Designing a Minibinder for Pyridoxamine 5'-Phosphate Oxidase

The target is a protein annotated as pyridoxamine 5'-phosphate oxidase, possibly a single domain of it. Its sequence is: MMKSELKEYFETVRGAGVLSTADSRGSVDAALYGRPHFMDDGTVAFIMQDRLSHENLQSNGKAVYLFKEDGPGHKGRRLYLEKKHEEKNTPRINELRRSSHGHNGGDADEKDRFLVFFSIEKVRPLVGD

The starting design is a minibinder of 63 residues: SRITFDAPDPELQRLLREALAEVERESKGSLSLEELAGFALLFAVDEARRRGITDKDITVRRR

Here is the predicted structure of the unmutated complex.
């Protein structure tokens, strides 16, 4: 699948997503995450607080994003991800949050946020081969 | 099961267990732990939202 087609898919198709991570000792985490942000260099990014997903990614860069489309059935995608790098508390995070949530900057909490960048290693249908 | 869930809402806990069992049955060991946990959470939350059950304060861990 072309990356531009995948970007369009996530821009137009509504649904829910889960990011699954694990540390190097096998402790697994799964948490709700919004759709990935597609970067000009071909990576995808997620905005994370300093919680278990982010902690796991410090020792194990592998993750899986599972996306289920709204509506009947089990349509959607699985993205197999490898962490490339991250940025902490940058202005870009606020820009991406604004465009995704439609907020006018009213969410001015003090929590650390990370923009974590991944390469897409493989794409599969949500259910199936 | 290779993973377990803890949720404060007893009905959500039940949905998580049911989703995990279904995903494990359908996959028959072909999924990584990350995939298994992710599918179970996704399906349980989808059902909980349809029923109006809160999906907060869920903990996932390796069994």
């Amino acid at each position: 699948m072309m990356k531009s087609e995948l970007k369009e898919y996530f821009e137009t198709v509504r649904g829910a997503g889960v990011l699954s991570t694990a540390d190097s000792r096998g402790s697994v985490d799964a948490a709700l995450y919004g759709r990935p942000h597609f970067m000009d260099d071909g990576t995808v990014a997620f905005i994370m607080q300093d919680r278990l997903s982010h902690e796991n990614l410090q020792s194990n860069g592998k993750a899986v994003y599972l996306f289920k489309e709204d509506g009947p059935g089990h349509k959607g995608r699985r993205l197999y991800l490898e962490k490339k790098h991250e940025e902490k508390n940058t202005p870009r995070i606020n820009e991406l949050r604004r465009s995704s949530h439609g907020h006018n900057g009213g969410d001015a909490d003090e929590k650390d946020r990370f923009l974590v960048f991944f390469s897409i290693e493989k794409v599969r249908p949500l259910v199936g081969d | 099961s290779r993973i377990t869930f803890d949720a404060p809402d007893p009905e959500l806990q039940r949905l998580l267990r049911e989703a995990l069992a279904e995903v494990e049955r359908e996959s028959k060991g072909s999924l990584s732990l990350e995939e298994l946990a992710g599918f179970a959470l996704l399906f349980a939350v989808d059902e909980a939202r349809r029923r109006g059950i809160t999906d907060k304060d869920i903990t996932v861990r390796r069994r």

The site lies mostly on target strands, which present nonpolar side chains such as V18, V28, V64 and L66 alongside S20, K68, R78 and Y80. Target loops add H74, L126 and V127. The binder begins with its second helix against this surface.

Every structure and binding effect described here is computed, and none is measured. Each step makes replacements in the parent sequence, meaning the best design so far.

Problem: What follows from the replacements F39D and F43I in the binder's second helix?

Solution: The predicted effect is negative, and the parent stays. Binder F39 rests against target L66, R78 and L126, and F43 against target H74, whereas the variant cannot be placed reliably. Losing aromatic surface or adding charge near leucines could each be responsible.

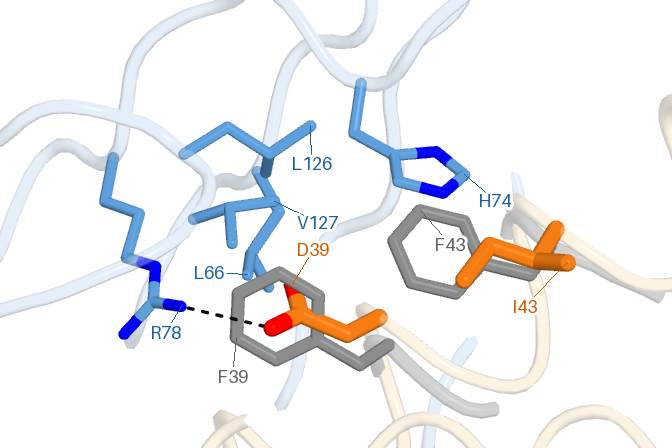
F39D and F43I near target L66, H74, R78 and L126, with old side chains gray, new ones orange and target residues blue. Each close-up shows one of several predicted models, with close polar atoms joined by dashes; some don't hold up in repeat predictions, and the text doesn't count them.

Problem: How does L41T, in the same helix, fare?

Solution: It brings a predicted gain and enters the parent sequence. Threonine keeps leucine's contacts with target V18 and A30 but gives up A31. Meanwhile binder E34 reaches target V28, and binder R62 hydrogen-bonds to the backbone of target G26. Perhaps the smaller side chain lets the binder settle closer.

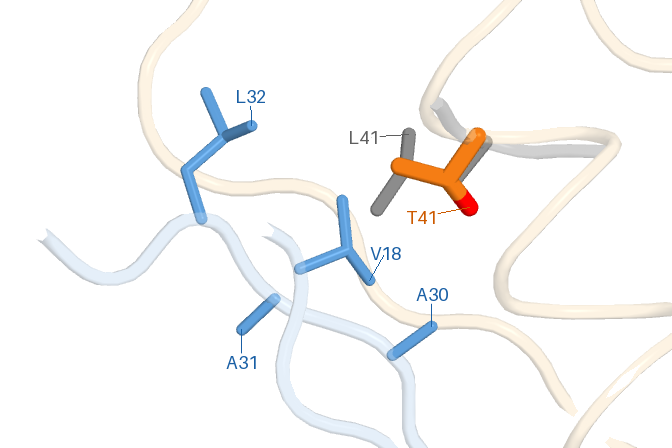
L41T beside target V18, A30, A31 and L32.

Problem: What happens with E34M and V45I, three turns apart on the helix?

Solution: The pair is expected to enhance affinity, and both are carried forward. Binder M34 retains the backbone hydrogen bond to target S20 and contact with A22 and V28, while adding packing against S20, T21, K62 and V64. Binder I45 meets target L32, as valine did. A flexible, uncharged methionine plausibly fits these strands better, though neither replacement is tested alone.

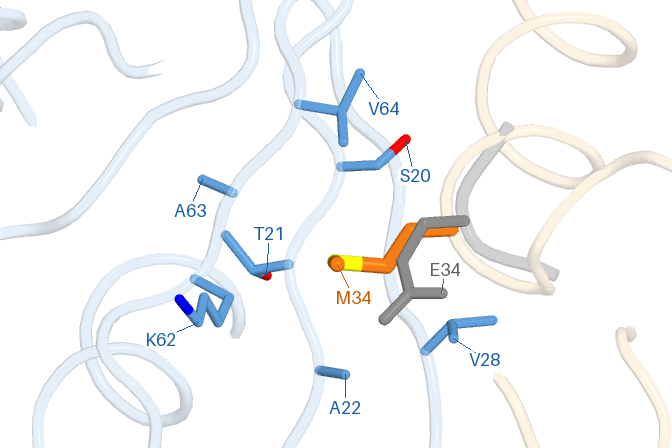
E34M among target S20, T21, A22, V28, K62 and V64.

Problem: What if the helix receives L42K and R49K?

Solution: The result is a large predicted loss, so neither is kept. Binder L42 nestles among target A16, V18, L66, K68 and L126, while binder R49 only grazes target A16. The variant has no dependable placement, possibly because lysine brings charge into a greasy patch beside another lysine.

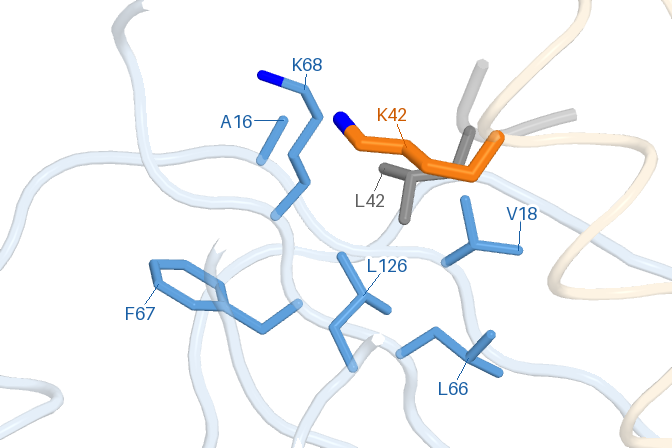
L42K with target A16, V18, L66, K68 and L126.

Problem: How does exchanging aromatic rings through F39W affect the design?

Solution: Its predicted effect is strongly negative, and phenylalanine stays. Tryptophan still touches target L66 and L126 but trades R78 for V127. The larger ring may fit poorly between the target's strands and loop.

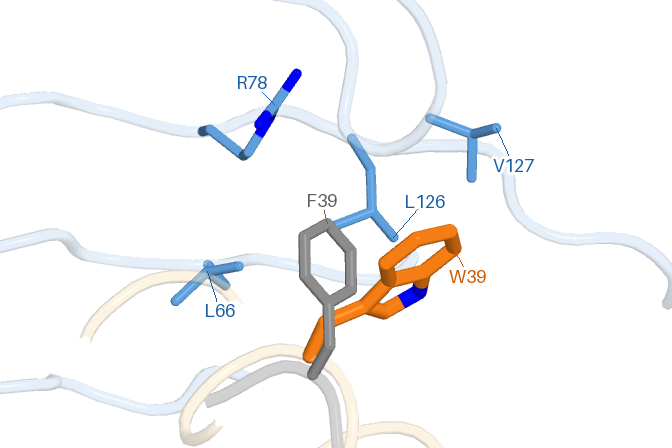
F39W near target L66, R78, L126 and V127.

Problem: What do E35L and G38H, about a helical turn apart, do together?

Solution: They are expected to reduce affinity sharply and are dropped. In the parent, E35 forms a salt bridge with target R78 and a hydrogen bond with Y80, while the backbone of binder G38 bonds to target S20. No trustworthy arrangement emerges for the variant. Leucine cannot make glutamate's polar bonds, and histidine may crowd the close approach that glycine permits.

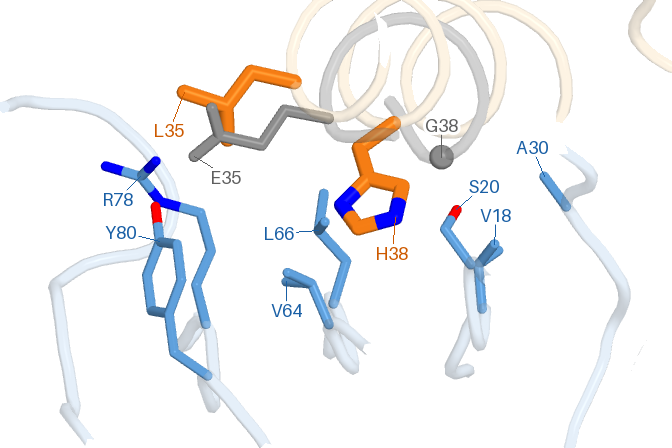
E35L and G38H with target V18, S20, R78 and Y80.

Problem: What does L42K do by itself?

Solution: Again there is a large predicted loss, and leucine remains. Its snug seat beside target V18 and L66 gives way to an uncertain binder position. This replacement is thus sufficient without R49K, probably because burying a charge is costly.

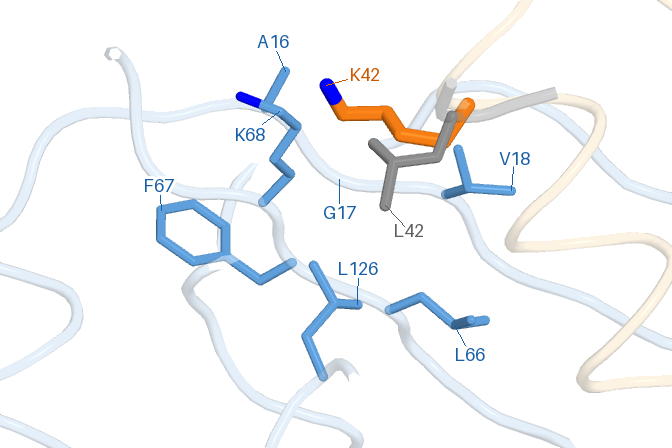
L42K amid target A16, G17, V18, L66, F67 and K68.

Problem: How do E35D and D46A, which alter acids along the helix, fare?

Solution: The pair gives a predicted loss and is set aside. Binder D35 keeps the hydrogen bond to target Y80 but loses the salt bridge to R78, presumably because aspartate is shorter. Binder A46 merely brushes target K68, with which D46 formed a salt bridge. Either broken charge pair could matter.

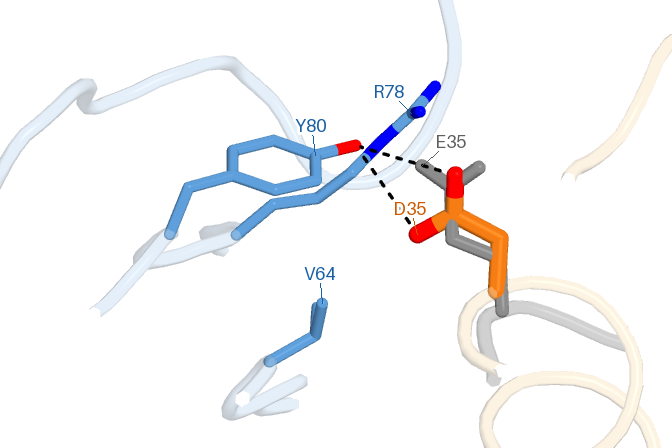
E35D beside target V64, R78 and Y80.

Problem: What comes of V60L, in the binder's second strand?

Solution: Predicted binding is essentially unchanged, and the parent stands. Binder V60 touches target A30 and shares a backbone hydrogen bond with it, whereas leucine makes no lasting target contact. Packing between binder D46 and target K68 also disappears. The contacts do not explain why these losses cost so little.

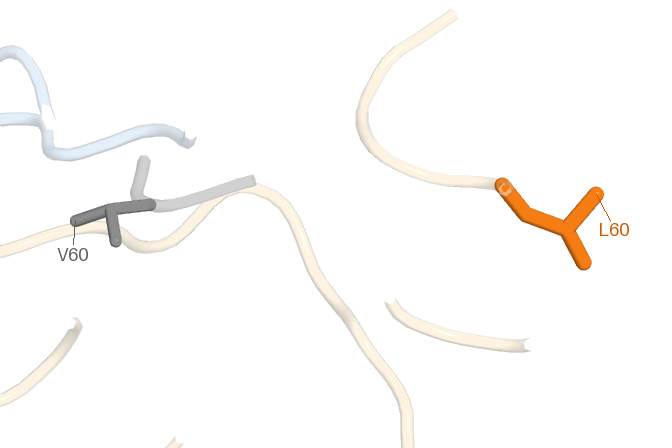
V60L with the old binder overlaid on the new pose and no target residue near enough to draw.

Problem: What about F39M in the helix with D57E in a loop?

Solution: The predicted effect is about neutral, and neither is adopted. Methionine keeps target L66 and L126 but loses R78, and binder residue 57 has no stable target partner in either form. Binder L42 gains target F67, and binder F43 gains target L126, which may compensate.

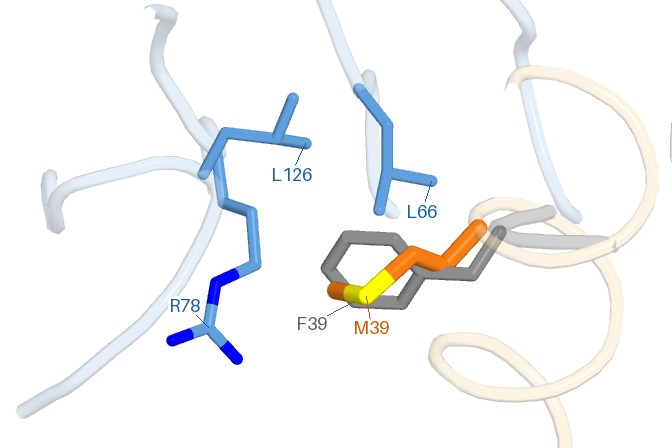
F39M next to target L66, R78 and L126.

Problem: What results from F39Q in the helix and R62N in the second strand?

Solution: A large predicted gain makes this the new parent sequence. Binder Q39 exchanges the ring's packing for a hydrogen bond to the backbone of target L126. Where R62 only skimmed target S27 and V28, N62 lies against S27 and hydrogen-bonds to the backbones of G26 and V28. Binder L42 and F43 also pick up target F67 and L126, respectively. Neutral amides seem suited to these accessible backbone groups, although this step cannot divide the credit.

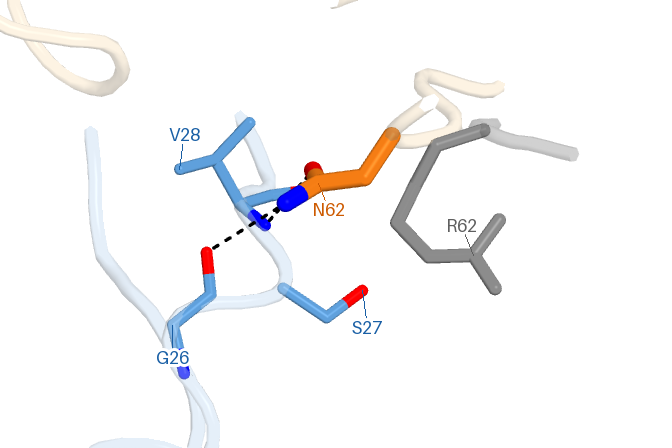
R62N by target G26, S27 and V28, with the old binder overlaid on the new pose.

Problem: How does the design respond to I3V in the first strand and Q39M in the helix?

Solution: Affinity is expected to fall steeply, so the parent is retained. Methionine touches target L66 and L126 but cannot donate glutamine's hydrogen bond. Binder V3 loses isoleucine's faint contact with target V28, which binder M34 now reaches. The missing hydrogen bond seems the likelier cause, but I3V cannot be excluded.

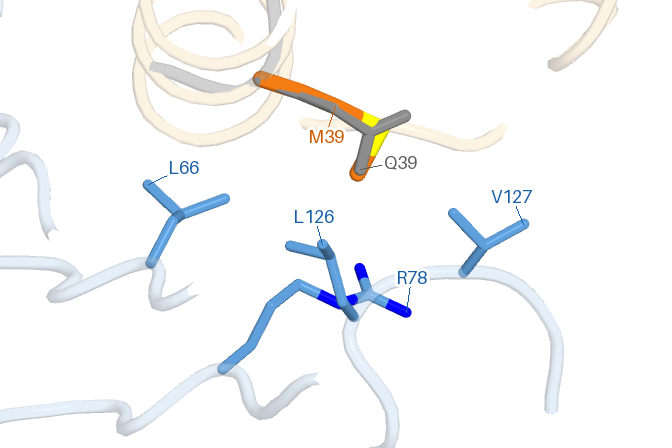
Q39M near target L66, R78, L126 and V127.

Problem: What if the helix takes Q39W and I45M?

Solution: This pair shows a large predicted loss and is discarded. Tryptophan contacts target L66, H74, L126 and V127 but forfeits the backbone bond, and binder M45 adds target A16 to L32. Binder L42, however, loses target A16, F67 and L126. The new side chains may win their contacts at that leucine's expense.

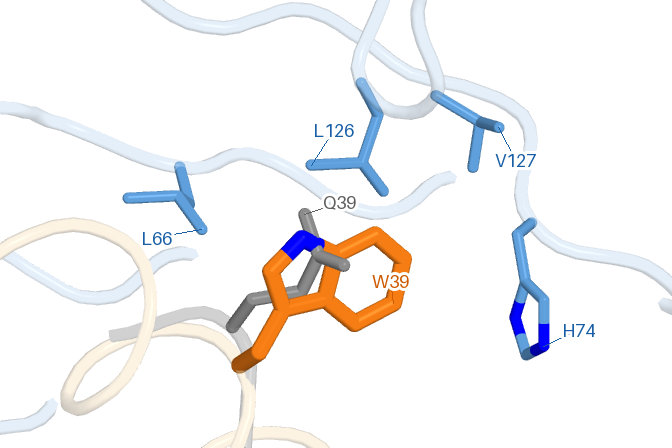
Q39W with target L66, H74, L126 and V127.

Problem: Where do D46W in the helix and V60H in the second strand lead?

Solution: Their predicted effect is strongly negative, and neither goes forward. Binder W46 touches target K68 without the salt bridge, and H60 trades valine's contact with target D29 for a glancing one with A31. Binder N62 also loses its bonds to target G26 and V28, and binder F43 leaves target L126. The cost may arise in the helix, the strand or both.

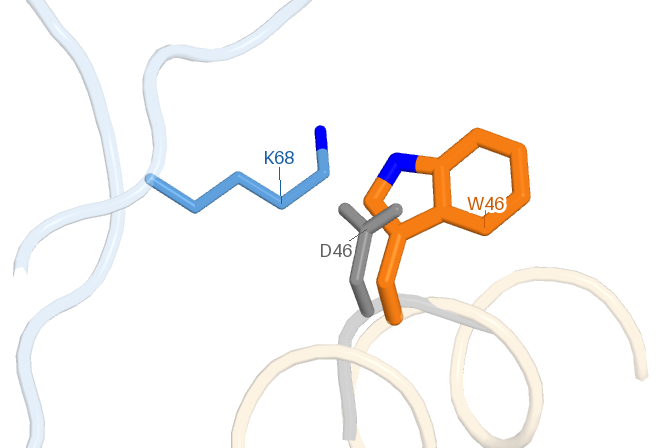
D46W beside target K68.

Problem: What is the effect of D55N in a loop with N62R in the second strand?

Solution: They are expected to reduce affinity greatly, leaving the parent in place. Arginine only brushes target G26 and S27, without asparagine's backbone bonds, while binder residue 55 loses a marginal contact with target L32. This supports a role for N62 without isolating it.

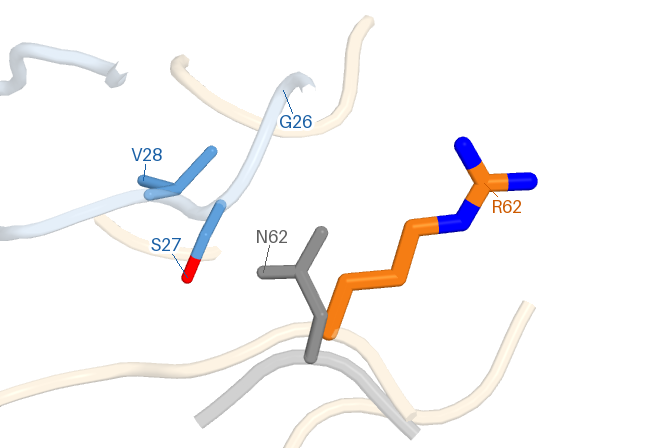
N62R near target G26, S27 and V28.

Problem: How does L42F, a nonpolar exchange within the helix, turn out?

Solution: The predicted loss is large, and it is not kept. Phenylalanine retains target A16, V18, L66 and K68 and adds G17, but loses F67 and L126. The salt bridge from binder D46 to target K68 disappears, as does binder F43's contact with target L126. Shape apparently matters here as well as hydrophobicity.

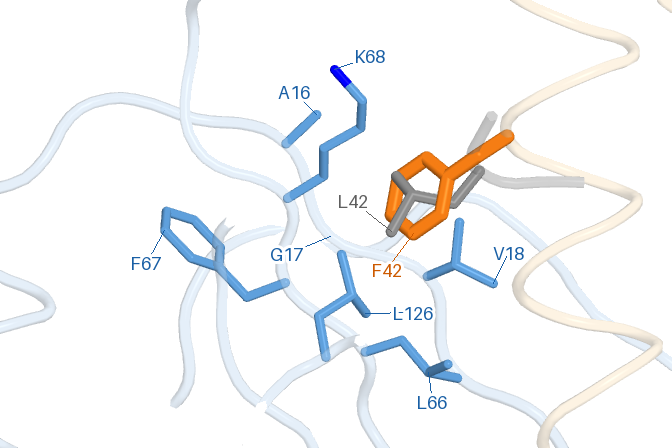
L42F among target A16, G17, V18, L66, F67, K68 and L126.

Problem: And what does L42N do at the same position?

Solution: It too has a strongly negative predicted effect, so leucine stays. Asparagine touches target L66 and hydrogen-bonds to its backbone, but the rest of leucine's packing vanishes, the binder shifts, and its F43 leaves target L126. The polar bond probably cannot repay the lost nonpolar burial.

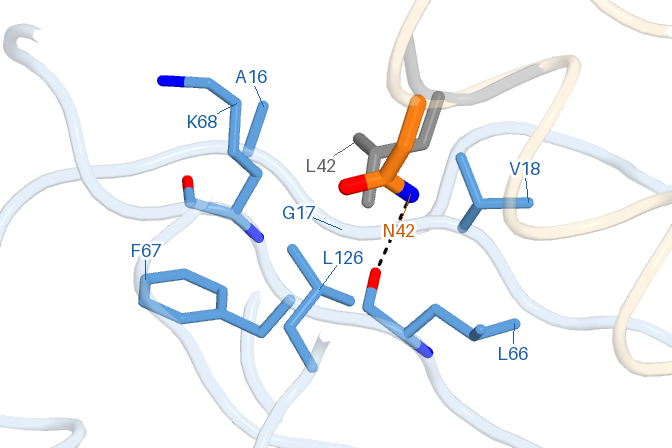
L42N with target A16, V18, L66, F67, K68 and L126.

The best design overall carries E34M, F39Q, L41T, V45I and R62N, with a confidently modelled interface and a large predicted gain over the start: SRITFDAPDPELQRLLREALAEVERESKGSLSLMELAGQATLFAIDEARRRGITDKDITVRNR

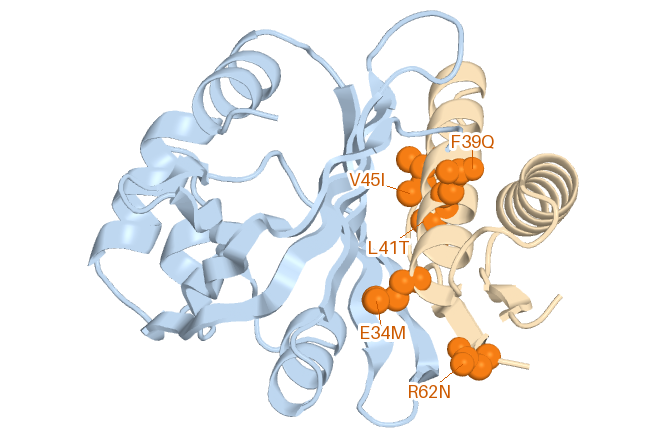
The whole final complex, with the target pale blue, the binder pale orange and side chains that differ from the start as orange spheres.

What does this target want from a binder? The predictions favor a helix with leucine at 42, seated among target A16, V18, L66, F67, K68 and L126. Around it, they favor a small threonine at 41 by target A30, and nonpolar side chains in binder M34, F43 and I45, facing target A22 and V64, the H74 and L126 loops, and L32, respectively. Binder G38 allows a close approach to target S20.

The favored polar contacts come from acids at binder E35 and D46, paired with target R78 and K68, and from amides at binder Q39 and N62, bonded to the target backbone at L126 and at G26 and V28. Most of these preferences rest on paired replacements and are correspondingly tentative.

The predictions argue most directly against lysine, asparagine or phenylalanine at binder position 42 and tryptophan at 39. Less directly, they disfavor bulk at 38, aspartate at 39, and replacements that sacrifice the salt bridges or the amides' hydrogen bonds.